Mutating a nanobody against Clostridium YqfC

The target is the Clostridium sporulation protein YqfC, or possibly one domain of it: MSRLERNKESKLEKLDIPKDIVLSFPKIEIIGRNEIRIENHKGIIIFDKQEIKLKTKVGVLKILGDNFNLLFMGGETLIIEGDLKSLEYEGGK

The binder starts as this nanobody, numbered sequentially rather than by an antibody scheme: QVQLQESGGGLVQAGGSLRLSCKASGITLSSYLTTWYRQAPGKERELVALIQPSGSTQTVDSVKGRFTISRDNVQNTVYLEMNNLKPEDTAVYYCNALNYELGANYWGQGTQVTVSS

The predicted pose of the binder on its target:
Amino acid sequence: MSRLERNKESKLEKLDIPKDIVLSFPKIEIIGRNEIRIENHKGIIIFDKQEIKLKTKVGVLKILGDNFNLLFMGGETLIIEGDLKSLEYEGGK
Amino acid sequence: QVQLQESGGGLVQAGGSLRLSCKASGITLSSYLTTWYRQAPGKERELVALIQPSGSTQTVDSVKGRFTISRDNVQNTVYLEMNNLKPEDTAVYYCNALNYELGANYWGQGTQVTVSS
């Protein structure tokens, strides 16, 4: 198993960046405009039909759209369906 | 001081029903995102359903139509109504209350649900 990767400054630190630290960053897959898969999230802050906010190691991820449904959340995996409009990190984190 | 107490678990035959309760003290659940999670032996903890402060709810696909989350603000309690239970629903069920703005995140101790065939 890999070790976790550091936040936004990990690449610039004078540290060796182990592969397991990179694997701890949120990983976002978007299939078409209708399915979003997220690995390594830190939990749900908001989950409404038009807005999802997730805590991640590198900041709060804000997802806007319509008709969001939570298909699955287990371990650090989250699967969402809906009409994706935008995705951004909130508050410069 | 803050306490979430789950109750209502037990042994039930497949096709049966249970209602889980998550009663809170020290916080007001209507100000929290309240979530039911479950964890079966050897498996990762997974989300089952959530209810927002607004009362808006979400239920994961695997239990949609069978499980319903609700909140009673007078009793300061969140419920999980589970119908048509299946052996794969066997797990320890945990209540979680989260308020991101306050930096507050609380867990209950869990209640066992066992569904026999």
């Amino acid at each position: 198993m890999s070790r976790l990767e550091r936040n936004k400054e990990s690449k610039l630190e004078k540290l060796d960046i182990p592969k397991d630290i990179v694997l701890s960053f949120p990983k976002i897959e978007i299939i078409g405009r209708n399915e979003i898969r997220i690995e390594n999230h830190k939990g749900i802050i908001i989950f409404d039909k038009q807005e999802i906010k997730l805590k991640t190691k590198v900041g709060v991820l804000k997802i806007l759209g319509d008709n969001f449904n939570l298909l699955f959340m287990g371990g650090e995996t989250l699967i969402i369906e809906g009409d994706l409009k935008s995705l951004e990190y909130e508050g410069g984190k | 001081q803050v306490q979430l107490q789950e109750s209502g678990g037990g042994l039930v035959q497949a096709g049966g029903s249970l209602r889980l309760s998550c009663k809170a003290s020290g916080i007001t659940l209507s100000s929290y995102l309240t979530t039911w999670y479950r964890q079966a032996p050897g498996k990762e903890r997974e989300l089952v359903a959530l209810i927002q402060p607004s009362g808006s709810t979400q239920t994961v696909d695997s239990v949609k139509g069978r499980f319903t989350i609700s909140r009673d603000n007078v009793q300061n309690t969140v419920y999980l109504e589970m119908n048509n239970l299946k052996p794969e629903d066997t797990a320890v069920y945990y209540c979680n209350a989260l308020n991101y703005e306050l930096g507050a995140n609380y867990w209950g101790q869990g209640t066992q649900v066992t569904v026999s065939s």

All the structures and binding outcomes here are computed predictions, and none has been measured.

What does Q52M do to predicted affinity for the target? It reduces it sharply. In the starting design, which is our baseline, the binder's Gln52 sits in CDR2 and hydrogen bonds to the backbone of target Phe47. With methionine there, the nanobody has no reliable placement on the target. Methionine is similar in size but lacks the amide, so the lost bond is a likely cause.

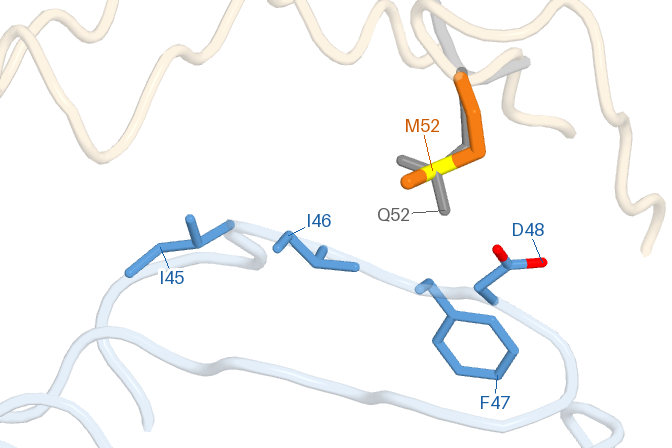
Q52M near target Ile45, Ile46, Phe47 and Asp48, with the old side chain gray, the new one orange and target residues blue. Throughout, dashed lines are the polar contacts of just the one model drawn; the text follows the consensus of the predictions, so the two can differ.

If we introduce Q58L and Y100N together, should we expect a better binder? No, expect a steep decline. The binder's Gln58, in CDR2, rests against target Phe47 and hydrogen bonds to the backbone of Phe68 and Leu70. Its Tyr100, in CDR3, covers target Ile45 and Val60. Leucine cannot make those bonds and asparagine offers much less surface, so either could explain why the mutant finds no convincing fit.

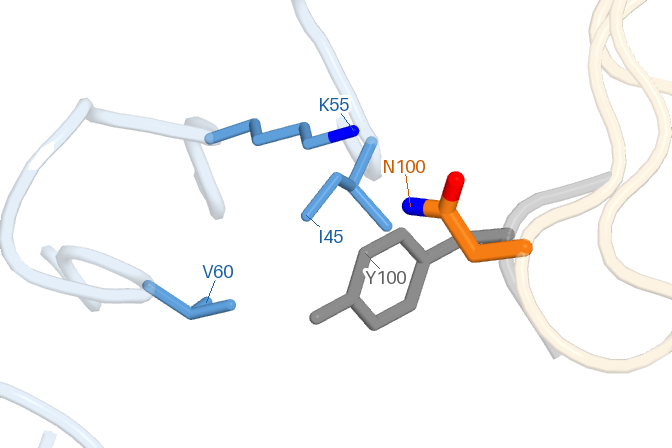
Y100N by target Ile45, Lys55 and Val60, with the mutant laid onto the baseline pose.

Is predicted binding diminished in the L50F, Q52G mutant? Yes, greatly. The binder's Leu50, in CDR2, only grazes target Ile44, Phe47 and Leu70. Phenylalanine adds bulk there while glycine removes the Gln52 side chain and its hydrogen bond. No dependable complex emerges, and the two effects cannot be separated.

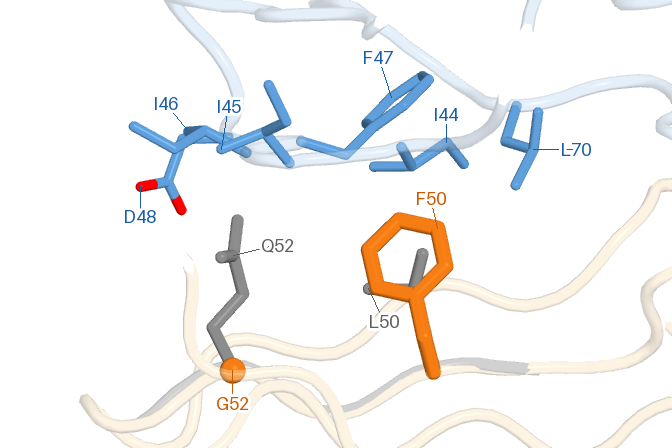
L50F and Q52G laid onto the baseline pose, near target Ile44 through Asp48 and Leu70.

Does S56D give a better, worse or equivalent binder? A much worse one, by prediction. The binder's Ser56, in CDR2, hydrogen bonds to target Asp48, and with aspartate in its place the docking becomes uncertain. The mutation probably turns a helpful pairing into repulsion between two negative charges.

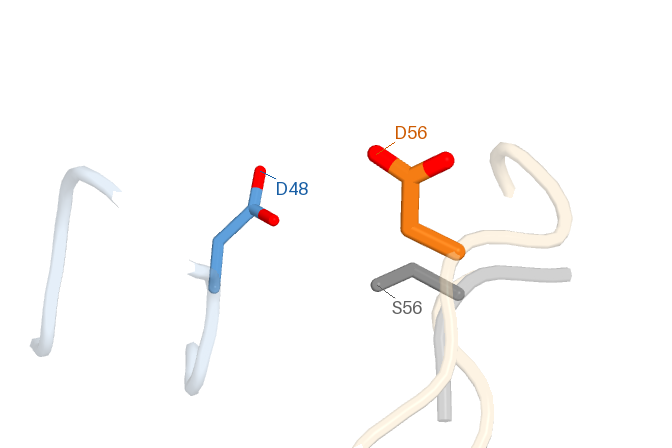
S56D beside target Asp48.

Should we class L50S as affinity-enhancing, affinity-reducing or neutral? It is predicted to be strongly affinity-reducing. Although the binder's Leu50 makes only light contact with target Ile44, Phe47 and Leu70, the serine mutant has no well-defined binding position. Leucine may fill space among these greasy residues that a small polar side chain leaves open.

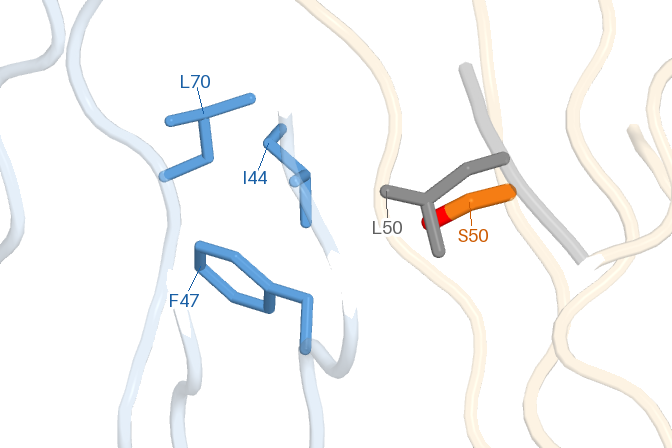
L50S among target Ile44, Phe47 and Leu70.

What does Y100S do to the modelled strength of the complex? It weakens it severely. The binder gives up the ring that lies over target Ile45 and Val60, and its placement becomes unreliable. Serine keeps a hydroxyl, but is presumably too short to cover that surface.

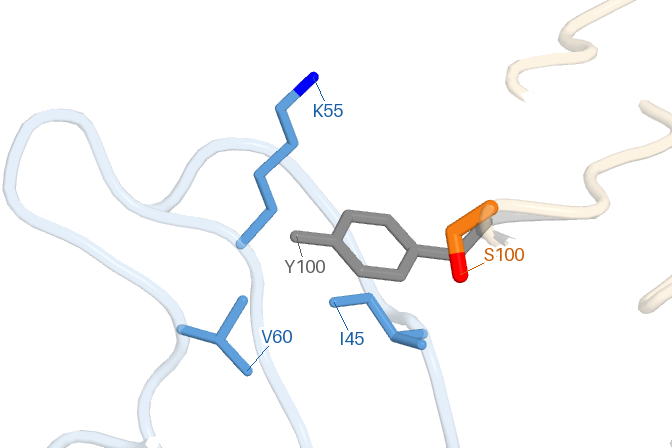
Y100S laid onto the baseline pose, near target Ile45, Lys55 and Val60.

How does Q52R affect predicted affinity? It lowers it a great deal. Arginine can donate hydrogen bonds, yet when it replaces the binder's Gln52, with its bond to the Phe47 backbone, no trustworthy arrangement results. Taken with the methionine mutant, this suggests the site needs both glutamine's polar tip and its particular reach.

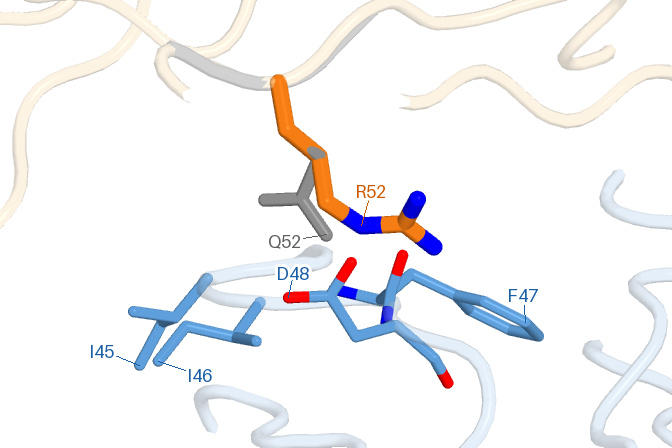
Q52R laid onto the baseline pose, near target Ile45, Ile46, Phe47 and Asp48.

Should we expect S54H to improve the binder? Yes, an improvement is expected. The binder's Ser54, in CDR2, has no consistent contact with the target, whereas His54 hydrogen bonds to target Asp48. The longer side chain seems to bridge a gap that serine cannot, giving the acid another partner alongside Ser56. S54H joins the baseline.

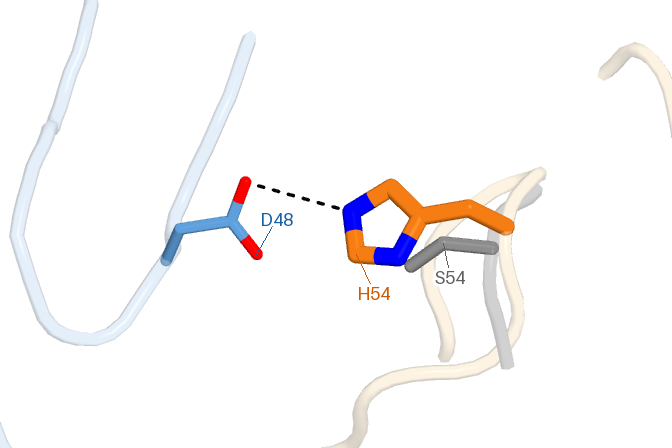
S54H beside target Asp48.

Does S56A diminish predicted binding? Yes, heavily. Alanine removes the hydroxyl that the binder's Ser56 offers to target Asp48, and the complex is no longer clearly defined, even with His54 present. Because alanine brings no charge, repulsion cannot be the whole story at this position. The hydrogen bond itself appears to matter.

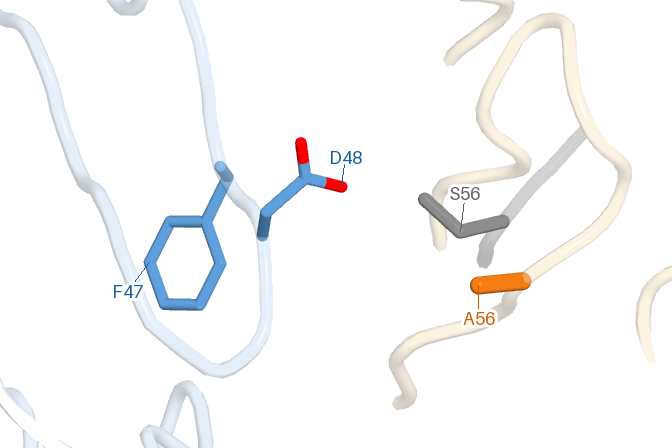
S56A near target Phe47 and Asp48.

Is the Y100H mutant better than the baseline, worse or equivalent? It is predicted to be a better binder. In the current baseline, the binder's Tyr100 touches target Ile45, Lys55 and Val60, while His100 keeps only Ile45. A shorter contact list does not explain the gain, though histidine does retain a flat ring, which serine and asparagine lack. Y100H is carried forward with S54H.

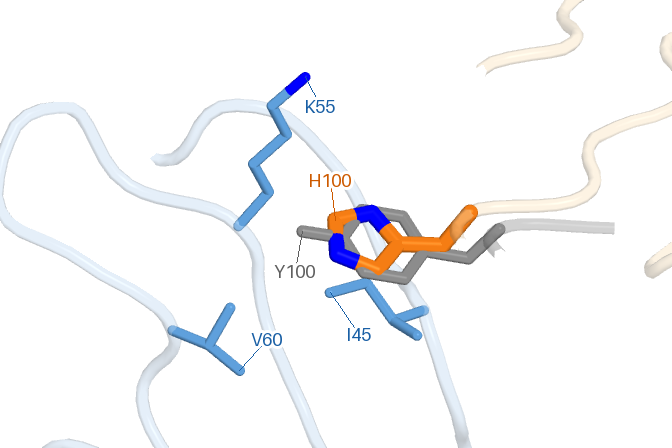
Y100H near target Ile45, Lys55 and Val60.

Is L50G affinity-enhancing, affinity-reducing or neutral? Affinity-reducing in the prediction, and by a wide margin. The binder's Leu50 now sits against target Phe47. With glycine, the nanobody docks differently and position 50 merely brushes target Met73. As with serine, losing the hydrophobic bulk seems to undermine the original fit.

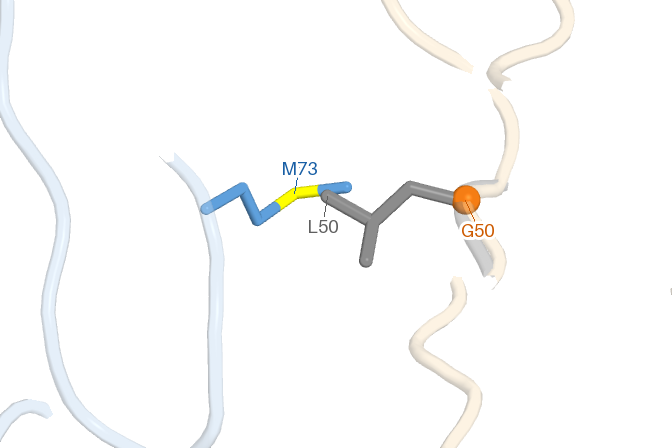
L50G near target Met73, with the old binder laid onto the new pose.

What do L98Y and N105D together do to the strength of the complex? They are predicted to strengthen it. Both lie in the binder's CDR3. Leu98 only skims target Ile44, whereas Tyr98 settles against Ile45, a branched hydrophobic side chain well suited to an aromatic partner. Position 105 has no lasting target contact before or after, and the binder's framework Glu44 loses a hydrogen bond to the backbone of target Gly75. The new ring contact is a plausible explanation, but neither mutation is tried alone, so the credit belongs to the pair. Both enter the baseline.

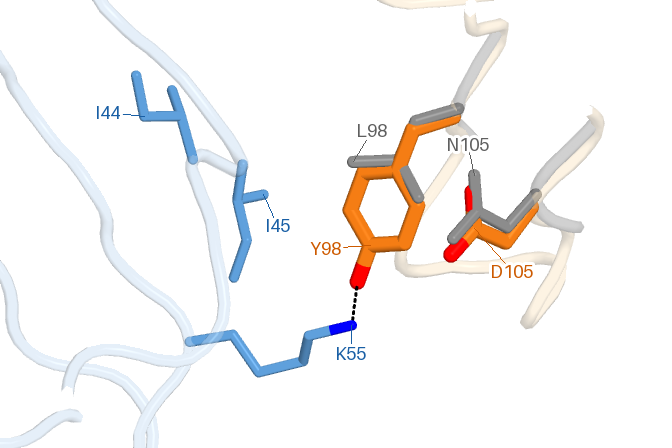
L98Y and N105D, with target Ile44, Ile45 and Lys55.

What happens to predicted affinity with L50Y and Q58K? It falls a long way. In the baseline, the binder's Leu50 and Gln58 both lean on target Phe47, and Gln58 also touches Leu70 and bonds to the backbone of Phe68 and Leu70. The mutant has no credible docking position. Tyrosine may crowd the site, and lysine cannot both donate and accept hydrogen bonds as an amide does, but either could be responsible.

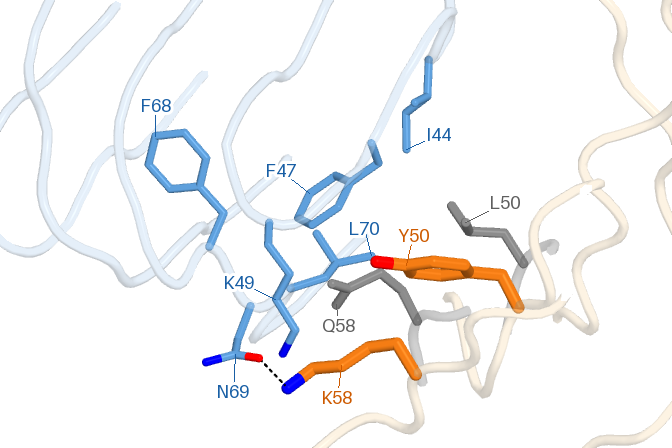
L50Y and Q58K near target Ile44, Phe47, Lys49, Phe68, Asn69 and Leu70.

If we make H100F, should we expect an improvement? No, a large decline is expected. The binder's Phe100 keeps the contact with target Ile45 and regains target Val60. Elsewhere, however, three contacts disappear: binder Gln52 with target Ile46, binder Gln58 with target Leu70, and the binder's own Val60 with target Leu71. A local gain may come at the cost of how the whole nanobody sits. Since tyrosine and histidine both serve here, the position seems to prefer a ring with a polar group.

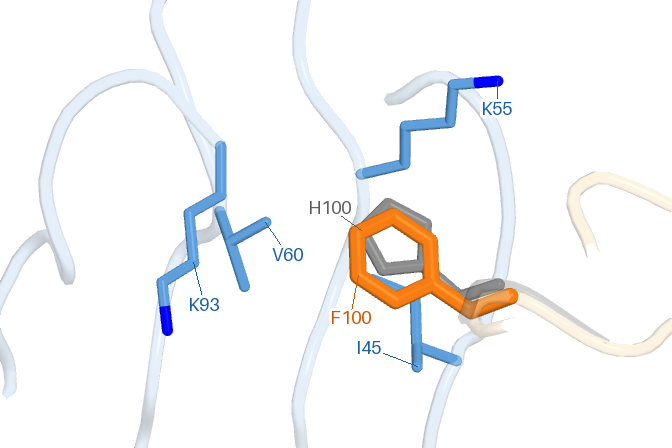
H100F near target Ile45, Lys55, Val60 and Lys93.

Is binding predicted to be diminished by L33I? Yes, substantially. The binder's Leu33, in CDR1, nestles against target Ile44, which isoleucine hardly reaches. Binder Gln52 also loses its contact with target Ile46. Hydrogen bonds appear from binder Glu44 to the target's Gly75 backbone and from Gln52 to target Asp48, but evidently do not compensate. The two side chains are isomers, so shape is the likely issue.

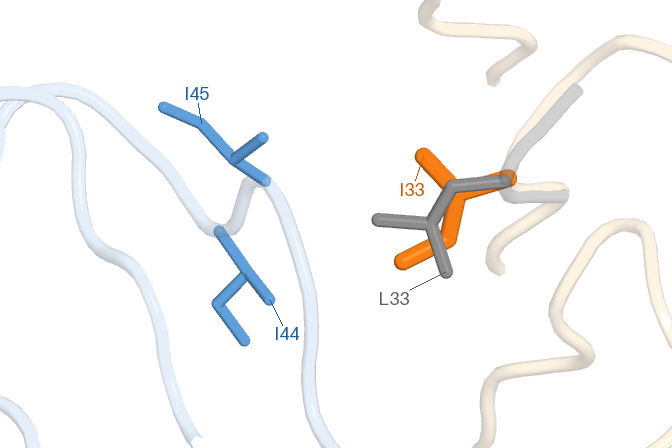
L33I near target Ile44 and Ile45.

Do Q52R and Q58N make a better, worse or equivalent binder? A far worse one is predicted, with no settled position on the target. The mutations replace both binder glutamines that grip the target backbone, at Phe47, Phe68 and Leu70, and that lie against Ile46, Phe47 and Leu70. Asparagine keeps the amide but shortens its reach. Q52R was already very damaging alone, so we learn little about Q58N itself.

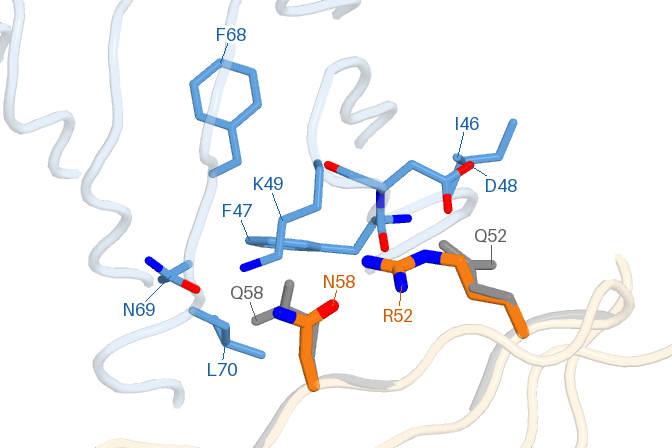
Q52R and Q58N laid onto the baseline pose, near target Ile46 through Lys49 and Phe68 through Leu70.

Where does L33F fall: affinity-enhancing, affinity-reducing or neutral? It is predicted to be markedly affinity-reducing. The binder's Phe33 still meets target Ile44 and adds Met73, but the nanobody adopts a different pose. The ring may be too large for the original arrangement. Alongside the isoleucine result, this points to a close fit for leucine.

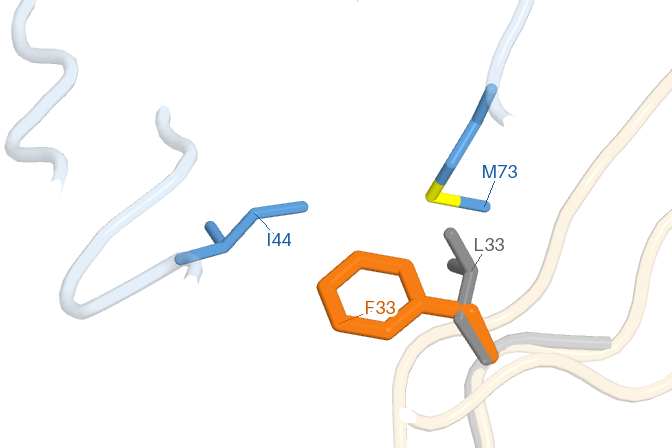
L33F near target Ile44 and Met73, with the old binder laid onto the new pose.

What do L33F and L50T do to the modelled complex? They weaken it greatly. The binder's Phe33 again touches target Ile44 and Met73, Thr50 contacts target Leu70 where Leu50 met Phe47, and the pose again departs from the baseline. A smaller residue at 50 does not rescue the larger one at 33.

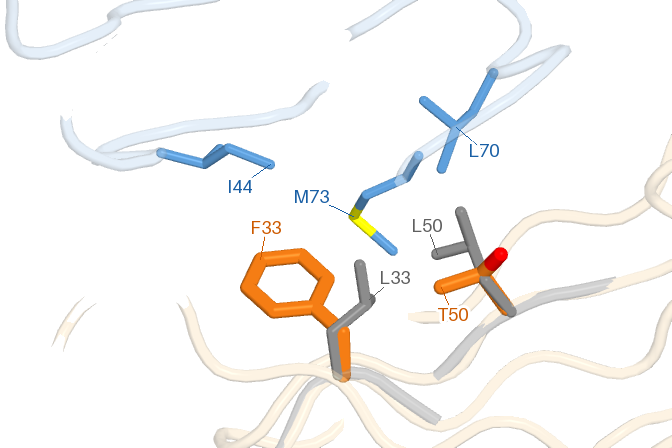
L33F and L50T near target Ile44, Leu70 and Met73, with the old binder laid onto the new pose.

The best design carries S54H, L98Y, Y100H and N105D. It is predicted to bind far better than the start, and its interface is modelled with confidence. Its sequence is: QVQLQESGGGLVQAGGSLRLSCKASGITLSSYLTTWYRQAPGKERELVALIQPHGSTQTVDSVKGRFTISRDNVQNTVYLEMNNLKPEDTAVYYCNAYNHELGADYWGQGTQVTVSS

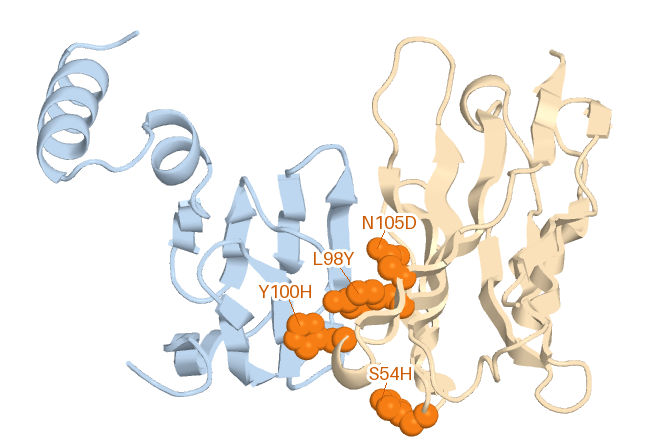
The final complex, with the target pale blue, the binder pale orange and side chains that differ from the start as orange spheres.

The predictions favor a binder that covers the target's hydrophobic strands while hydrogen bonding to its exposed backbone. The nanobody framework supplies part of this. Its Arg45, Leu47 and Asp61 pair backbone to backbone with target Gly75, Met73 and Leu71, while its Tyr37, Leu47 and Val60 cover target Met73, Leu70 and Leu71. These positions were never mutated, so their side-chain preferences are untested.

In the binder's loops, the predictions favor leucine at 33 against target Ile44 and at 50 against Phe47. They favor glutamine at 52 for the Phe47 backbone, and support keeping it at 58 for the Phe68 and Leu70 backbone, although 58 was only changed in pairs. Target Asp48 is best served by the hydrogen-bonding pair His54 and Ser56. Target Ile45 is best met by rings: histidine at 100, and tyrosine at 98, tested only together with Asp105.

The predictions argue against putting an acid at 56 or removing its hydroxyl, replacing Gln52, shrinking Leu50, reshaping Leu33, or using a small side chain or a purely hydrophobic ring at 100. They also warn against judging a mutation by added contacts alone, since a new contact can accompany a poorer fit across the rest of the interface.